The target is an acyltransferase from Bacteroidales, or possibly one domain of it.

Target sequence: MVIQKQSLKTAVEGIFIGKDVWIGAQCSILKGAKINNGAVIGAQSLVNKEIPSYAVAFGTPAEVKSYRK

Starting antibody Fv, numbered sequentially along each chain: VH: EVQLLESGGGLVQPGGSLRLSCAASGFTFSSYNMAWVRQAPGKGLEWVSLLQRDGSRAYYADSVKGRFTISRDNSKNTLFLQMNRLRVEDTAVYFCVRSDGSDIGYFHLWGRGTLVTVSS VL: DIQMTQSPSTLSASVGDRVTMTCRASQTVFDLLAWYQQKPGKAPKLLIYQASKSASGIPSRFSGSGSGTEFTLTISSLQPDDVATYYCQQAFLTYTFGLGTKVEIK

A model of the two together, with the target as the first chain:
Amino acid sequence: MVIQKQSLKTAVEGIFIGKDVWIGAQCSILKGAKINNGAVIGAQSLVNKEIPSYAVAFGTPAEVKSYRK
Amino acid sequence: EVQLLESGGGLVQPGGSLRLSCAASGFTFSSYNMAWVRQAPGKGLEWVSLLQRDGSRAYYADSVKGRFTISRDNSKNTLFLQMNRLRVEDTAVYFCVRSDGSDIGYFHLWGRGTLVTVSS
Amino acid sequence: DIQMTQSPSTLSASVGDRVTMTCRASQTVFDLLAWYQQKPGKAPKLLIYQASKSASGIPSRFSGSGSGTEFTLTISSLQPDDVATYYCQQAFLTYTFGLGTKVEIK
């Protein structure tokens, strides 16, 4: 799933995605993921946990590497 | 000594197939994501494919999706690229690259490349 | 798709000069940007990742800056060993490389 712009908050099978979330191409968003407002997920990342607001995260699994702010 | 060594390049006609291999040594191969990046003669770099360290997920550039298949054999420390229905625009040096799983998207170890020429 | 535009295409400078080159993305890539050096006949080498972080073993004269859509690679004092083509690469929407900046000694 690729989300370039803000999307609605989503609670699907234990997945939460906040507002102003940017998700790169070919990411996997698994049960238990919570991607908070303003977070950025780099391409081909696997998200299986909480990503803090405005964090830039990537990898398999995705880990916080920097912040937008 | 950390090394990646590609083989299997050569001359092939359009529509043909080739299988590239990349032998890894000097590091724990099964701990790293692996990728292929290519460079057409006199041109820039183009990412082709990436495979996760356990082989569970493969990713492809749109230009090769459906024609190329990336795979690995962790017991033999080898990465593969099966290239089918080759086109002239696939002509390039193909580099085997290692990507750290926590730093996916950055390519810190490169082989020396193997040349694939697709020509009538 | 994200297009990466590098400028200039070719840069000529003297040993000891401070040189800069730019990379522009067609949309934001945040700080998800890398720089590579490629010498003739050789594979590329990672210099900078996450816009400004140095890869292991890279001389301190190389530095990166920028975020969003505009990025700069700087060589603080050009050396003969720095003759190469430099590529930027974004890692936000898959992986796209720029076309490169070729650096020469005049």

All structures and binding outcomes here are computed predictions, with no affinity measurements behind them.

Problem: What does light-chain Leu93→Asp do in CDR-L3?

Solution: This candidate ranks better and becomes the best design so far. Leucine packs against target Gly24 and Ala25, whereas aspartate hydrogen-bonds to target Gln4 and the Ala25 backbone. Light-chain Gln27 loses its own bond to Gln4. The exposed polar groups here seem to suit an acceptor better than a greasy side chain.

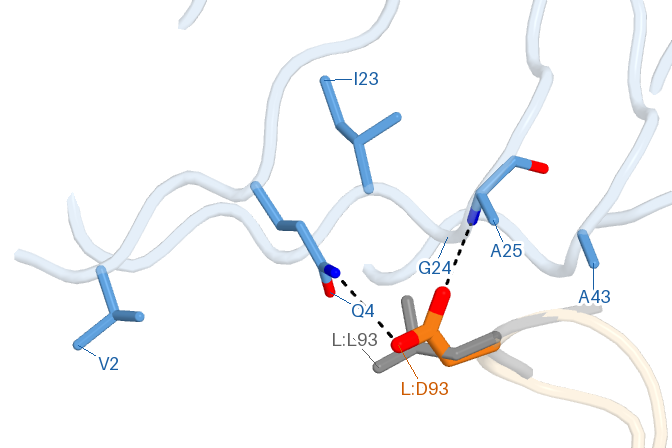
Light-chain Leu93→Asp near target Gln4, Gly24 and Ala25, with the old side chain gray, the new one orange and target residues blue. Dashes in these pictures mark polar contacts in a single prediction; only those that persist from model to model count as bonds in the text.

Problem: How does heavy-chain Ile104→Thr fare in CDR-H3?

Solution: The swap is predicted to be tolerated, without advantage, so isoleucine stays. It rests on target Gln44, Phe58 and Gly59, which the smaller threonine only grazes. A new hydrogen bond from the heavy-chain Gly101 backbone to target Thr60 may offset the looser packing.

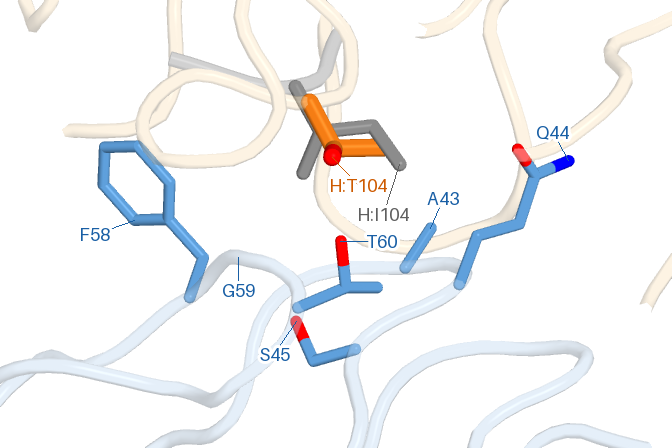
Heavy-chain Ile104→Thr beside target Gln44, Phe58 and Gly59.

Problem: What follows from light-chain Phe30→Met in CDR-L1?

Solution: The result is a large predicted loss, and phenylalanine remains. Its ring lies against target Trp22, Val40 and Arg68. With methionine, the antibody cannot be placed reliably, so the new contacts are unknown. A flexible chain may be a poor substitute for a flat ring here.

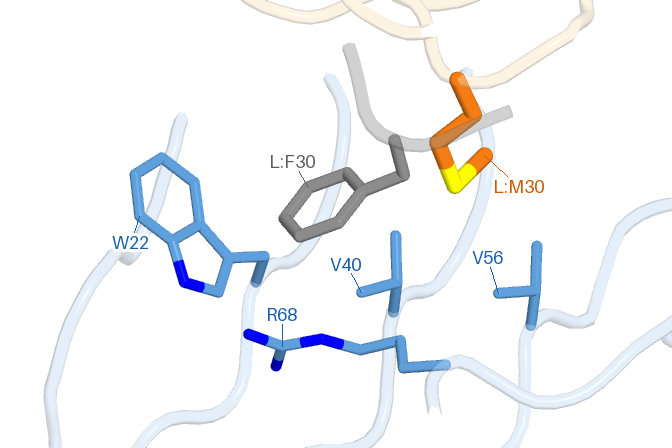
Light-chain Phe30→Met with target Trp22, Val40 and Arg68.

Problem: How does light-chain Thr28→Met, in the same loop, compare?

Solution: The ranking is essentially unchanged, and threonine is kept. Both side chains pack against target Trp22, so the extra length apparently finds nothing more to grip.

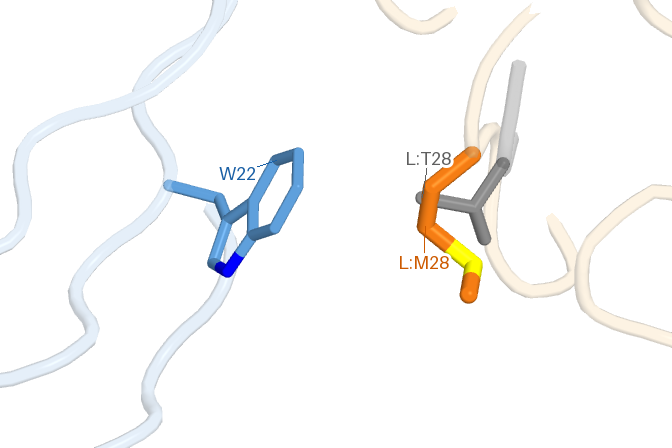
Light-chain Thr28→Met next to target Trp22.

Problem: What is the effect of heavy-chain Arg57→Met in CDR-H2?

Solution: This candidate ranks level with the best design so far and is set aside. Arginine hydrogen-bonds to target Ser28, while methionine merely brushes it. That bond appears to contribute little, perhaps because water can satisfy the serine equally well.

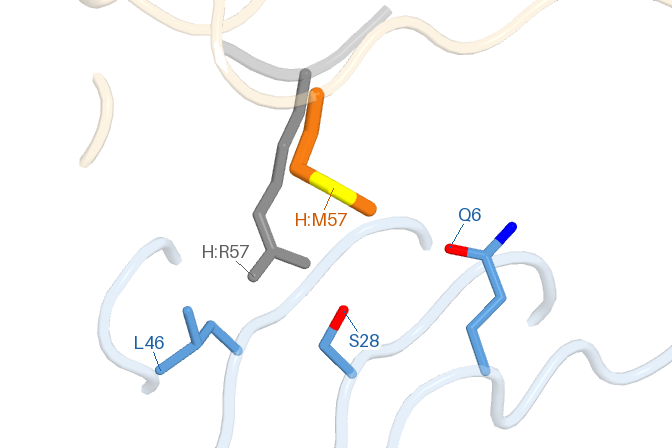
Heavy-chain Arg57→Met near target Ser28 and Leu46.

Problem: What happens with light-chain Phe92→Ile in CDR-L3?

Solution: The swap is predicted to impair binding and is dropped. Phenylalanine covers target Trp22, Ile23, Gly24 and Val40, and its backbone hydrogen-bonds to that of target Ala43. Isoleucine packs only on Trp22, and the backbone bond shifts to target Ala25. Heavy-chain Arg53 gains a bond to the target Thr60 backbone, but this seemingly cannot repay the lost coverage.

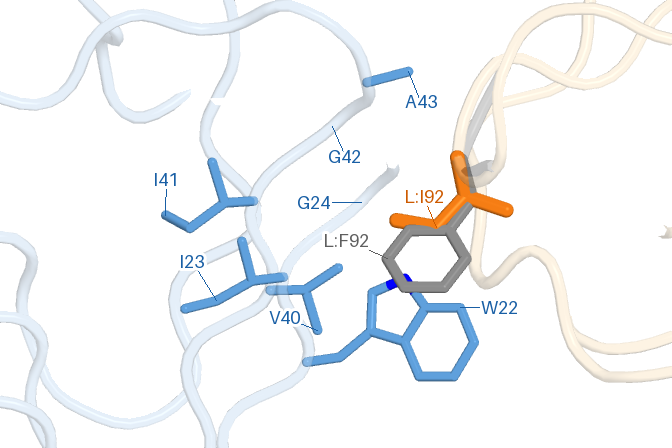
Light-chain Phe92→Ile among target Trp22, Ile23, Gly24, Val40 and Ala43.

Problem: Where does light-chain Ala91→Phe, next door, leave the design?

Solution: It brings a predicted gain and is carried forward. The backbone bond to target Ala43 persists, and the new ring reaches target Phe58, a natural aromatic partner. Heavy-chain Asn33, Gln52 and Arg53 also gain contacts with target Thr60, while heavy-chain Ile104 leaves Phe58 and heavy-chain Ser102 loses its backbone bond to target Lys65. The benefit may come from both the ring and this resettling.

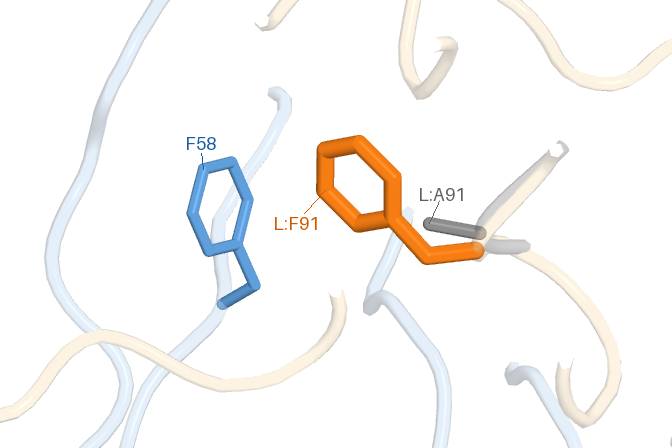
Light-chain Ala91→Phe beside target Phe58.

Problem: What does light-chain Phe30→Val make of the CDR-L1 site?

Solution: This candidate ranks far worse and is discarded. As with methionine, no dependable binding arrangement emerges. Valine is hydrophobic but probably too short to span target Trp22, Val40 and Arg68 as phenylalanine does.

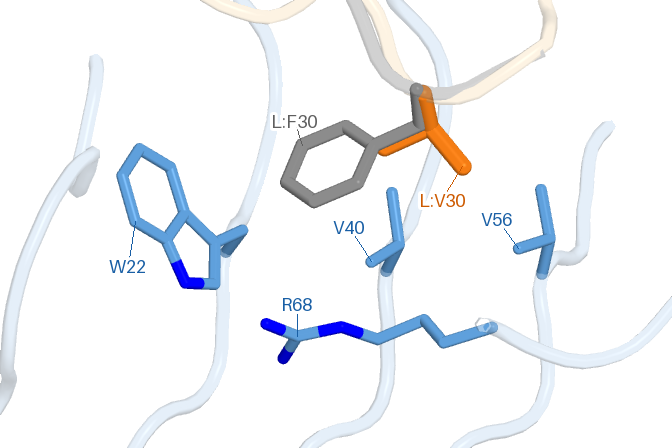
Light-chain Phe30→Val, overlaid on the earlier design's pose, with target Trp22, Val40 and Arg68.

Problem: How does light-chain Tyr95→Thr play out in CDR-L3?

Solution: The swap is predicted to be advantageous and joins the best design so far. Tyrosine packs on target Ala43 and Gln44 and hydrogen-bonds to the latter, whereas threonine makes no lasting target contact. Light-chain Phe91 also loses its backbone bond to Ala43, and light-chain Asp93 its packing on target Val2. Heavy-chain Tyr59 gains a bond to the target Gln26 backbone. Removing bulk might let neighbors settle, but the contacts do not clearly explain the gain.

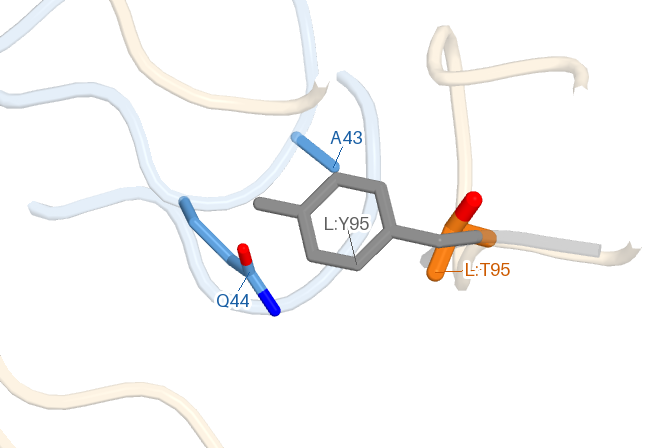
Light-chain Tyr95→Thr near target Ala43 and Gln44.

Problem: What comes of heavy-chain Tyr106→Asn in CDR-H3?

Solution: It is predicted to be severely damaging, so tyrosine stays. The tyrosine ring packs against target Phe58, while the short, polar asparagine holds no consistent contact. Heavy-chain Ile104 also slips off target Gly59. The ring likely both covers Phe58 and supports its own loop.

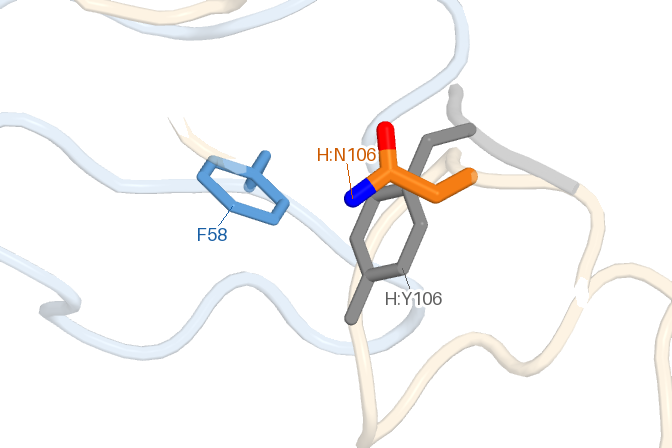
Heavy-chain Tyr106→Asn alongside target Phe58.

Problem: How does light-chain Phe92→Ile behave with light-chain Phe91 and Thr95 now in place?

Solution: It is far inferior by the score and is again rejected. Isoleucine retains none of the ring's packing, even on target Trp22, and its backbone bond again moves from target Ala43 to Ala25. Light-chain Phe91 regains its bond to Ala43, but hydrogen bonds disappear between heavy-chain Tyr59 and target Gln26, light-chain Gln50 and target Ser66, and light-chain Asp93 and target Ala25. Both attempts suggest that the broad ring helps seat this loop.

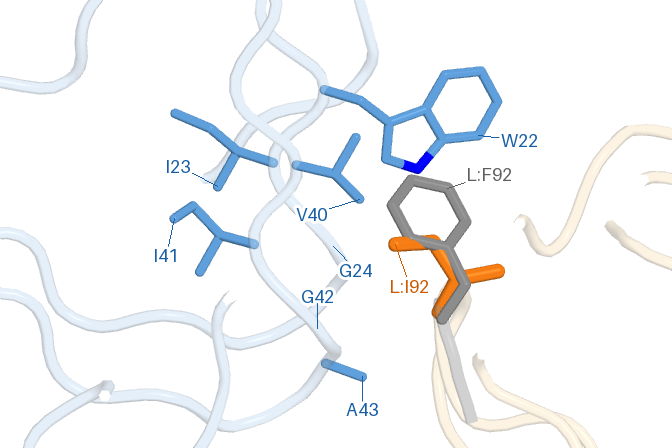
Light-chain Phe92→Ile with target Trp22, Gly24, Val40 and Ala43.

Problem: What does the added hydroxyl of light-chain Phe30→Tyr do?

Solution: Predicted binding falls sharply, and phenylalanine is retained. The antibody adopts a different pose, with tyrosine against target Lys19 instead of Trp22, Val40 and Arg68. The original site may lack room or a partner for the hydroxyl. Together with methionine and valine, this points to a need for phenylalanine's particular shape and nonpolar edge.

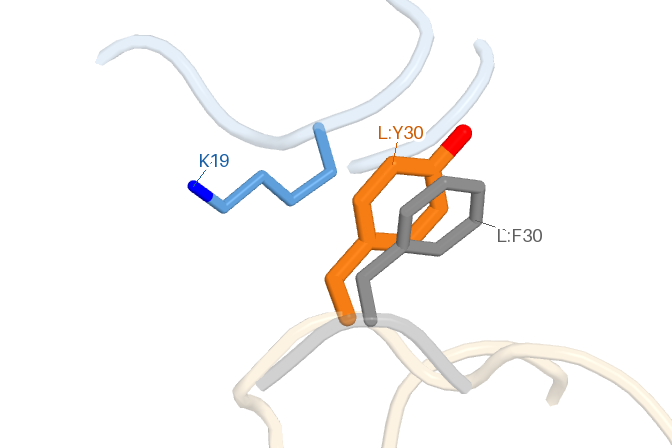
Light-chain Phe30→Tyr near target Lys19, with the earlier binder overlaid on the variant's pose.

Problem: How does heavy-chain Ser102→Ala rank in CDR-H3?

Solution: It comes out about even, and serine is kept. Both residues form a backbone-to-backbone hydrogen bond with target Thr60, and alanine's backbone makes a further bond to that residue. Since the main chain does the work, the serine hydroxyl seems dispensable.

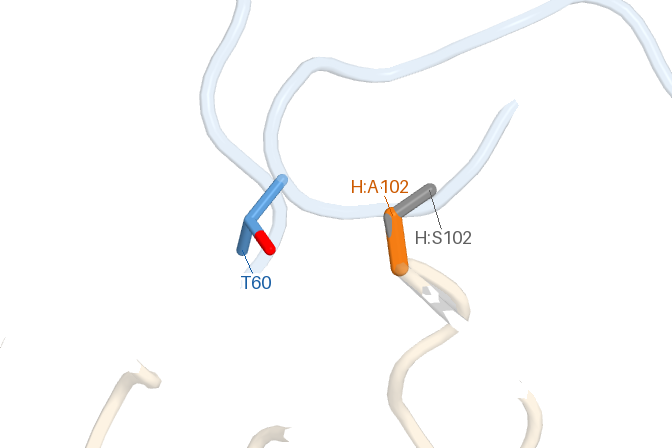
Heavy-chain Ser102→Ala beside target Thr60.

Problem: What about the neighboring swap, heavy-chain Asp103→Thr?

Solution: This candidate ranks much worse and goes no further. Aspartate packs on target Phe58 and forms a salt bridge with target Lys65. Threonine touches both but has no charge to pair with the lysine, the likeliest cause of the drop. Packing also lapses between heavy-chain Arg57 and target Ser28, and between heavy-chain Ile104 and target Gly59.

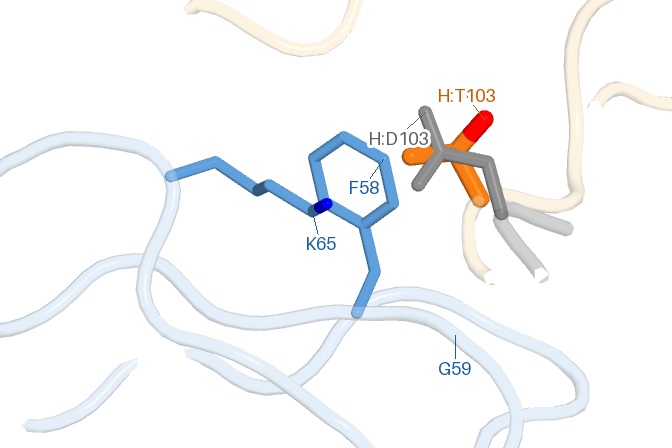
Heavy-chain Asp103→Thr with target Phe58, Gly59 and Lys65.

Problem: What results from light-chain Asp31→Leu in CDR-L1?

Solution: The swap is a predicted loss, so aspartate remains. It hydrogen-bonds to target Ser66, whereas leucine only skims Ser66 and its neighbor Tyr67. Light-chain Gln50 loses its bond to Ser66 too, suggesting that a nonpolar side chain disrupts a small polar network.

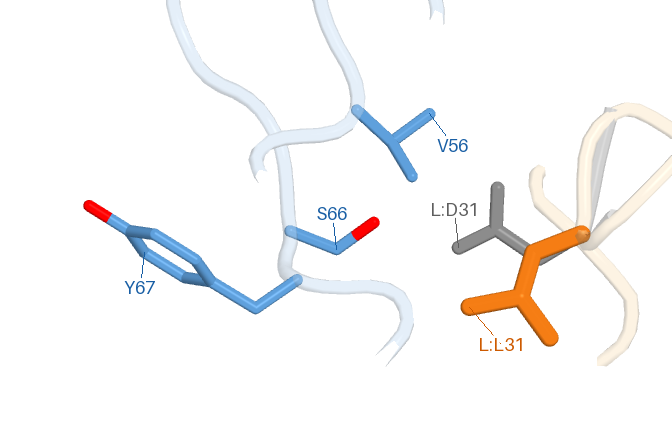
Light-chain Asp31→Leu near target Ser66 and Tyr67.

The best design overall carries light-chain Ala91→Phe + Leu93→Asp + Tyr95→Thr, all in CDR-L3. It ranks far better than the start, and its interface is predicted with confidence.

Final sequence: VH: EVQLLESGGGLVQPGGSLRLSCAASGFTFSSYNMAWVRQAPGKGLEWVSLLQRDGSRAYYADSVKGRFTISRDNSKNTLFLQMNRLRVEDTAVYFCVRSDGSDIGYFHLWGRGTLVTVSS VL: DIQMTQSPSTLSASVGDRVTMTCRASQTVFDLLAWYQQKPGKAPKLLIYQASKSASGIPSRFSGSGSGTEFTLTISSLQPDDVATYYCQQFFDTTTFGLGTKVEIK

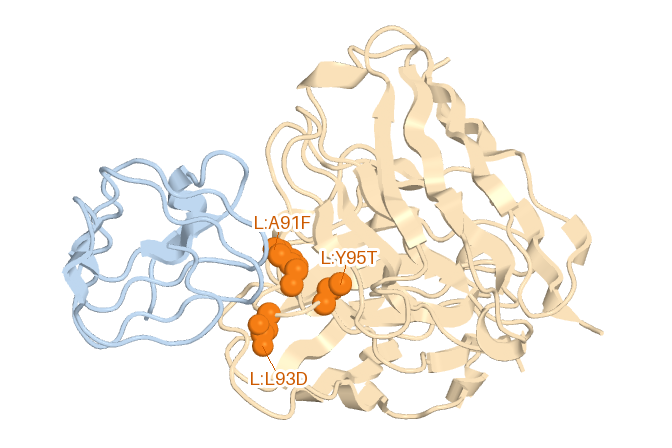
The whole final complex, with the target pale blue, the binder pale orange and side chains that differ from the start as orange spheres.

The predictions favor aromatic cover for two patches on this target. Around target Trp22 and Val40, they call for phenylalanine at light-chain positions 30 and 92. On the strand bearing target Phe58, they favor rings at light-chain 91 and heavy-chain 106.

Around these patches, acidic side chains fare best among those tried. Heavy-chain Asp103 pairs with target Lys65, light-chain Asp31 bonds to target Ser66, and light-chain Asp93, in the final model, forms a salt bridge with target Lys5 while bonding to the target Ala25 backbone. At light-chain 95, small threonine is preferred to tyrosine. Light-chain 28 and heavy-chain 57, 102 and 104 each tolerate the swap tested, without benefit.

The changes to avoid, by these predictions, are trading the key rings for aliphatic or small polar side chains, adding a hydroxyl to light-chain Phe30, and neutralizing the aspartates that face target Lys65 and Ser66.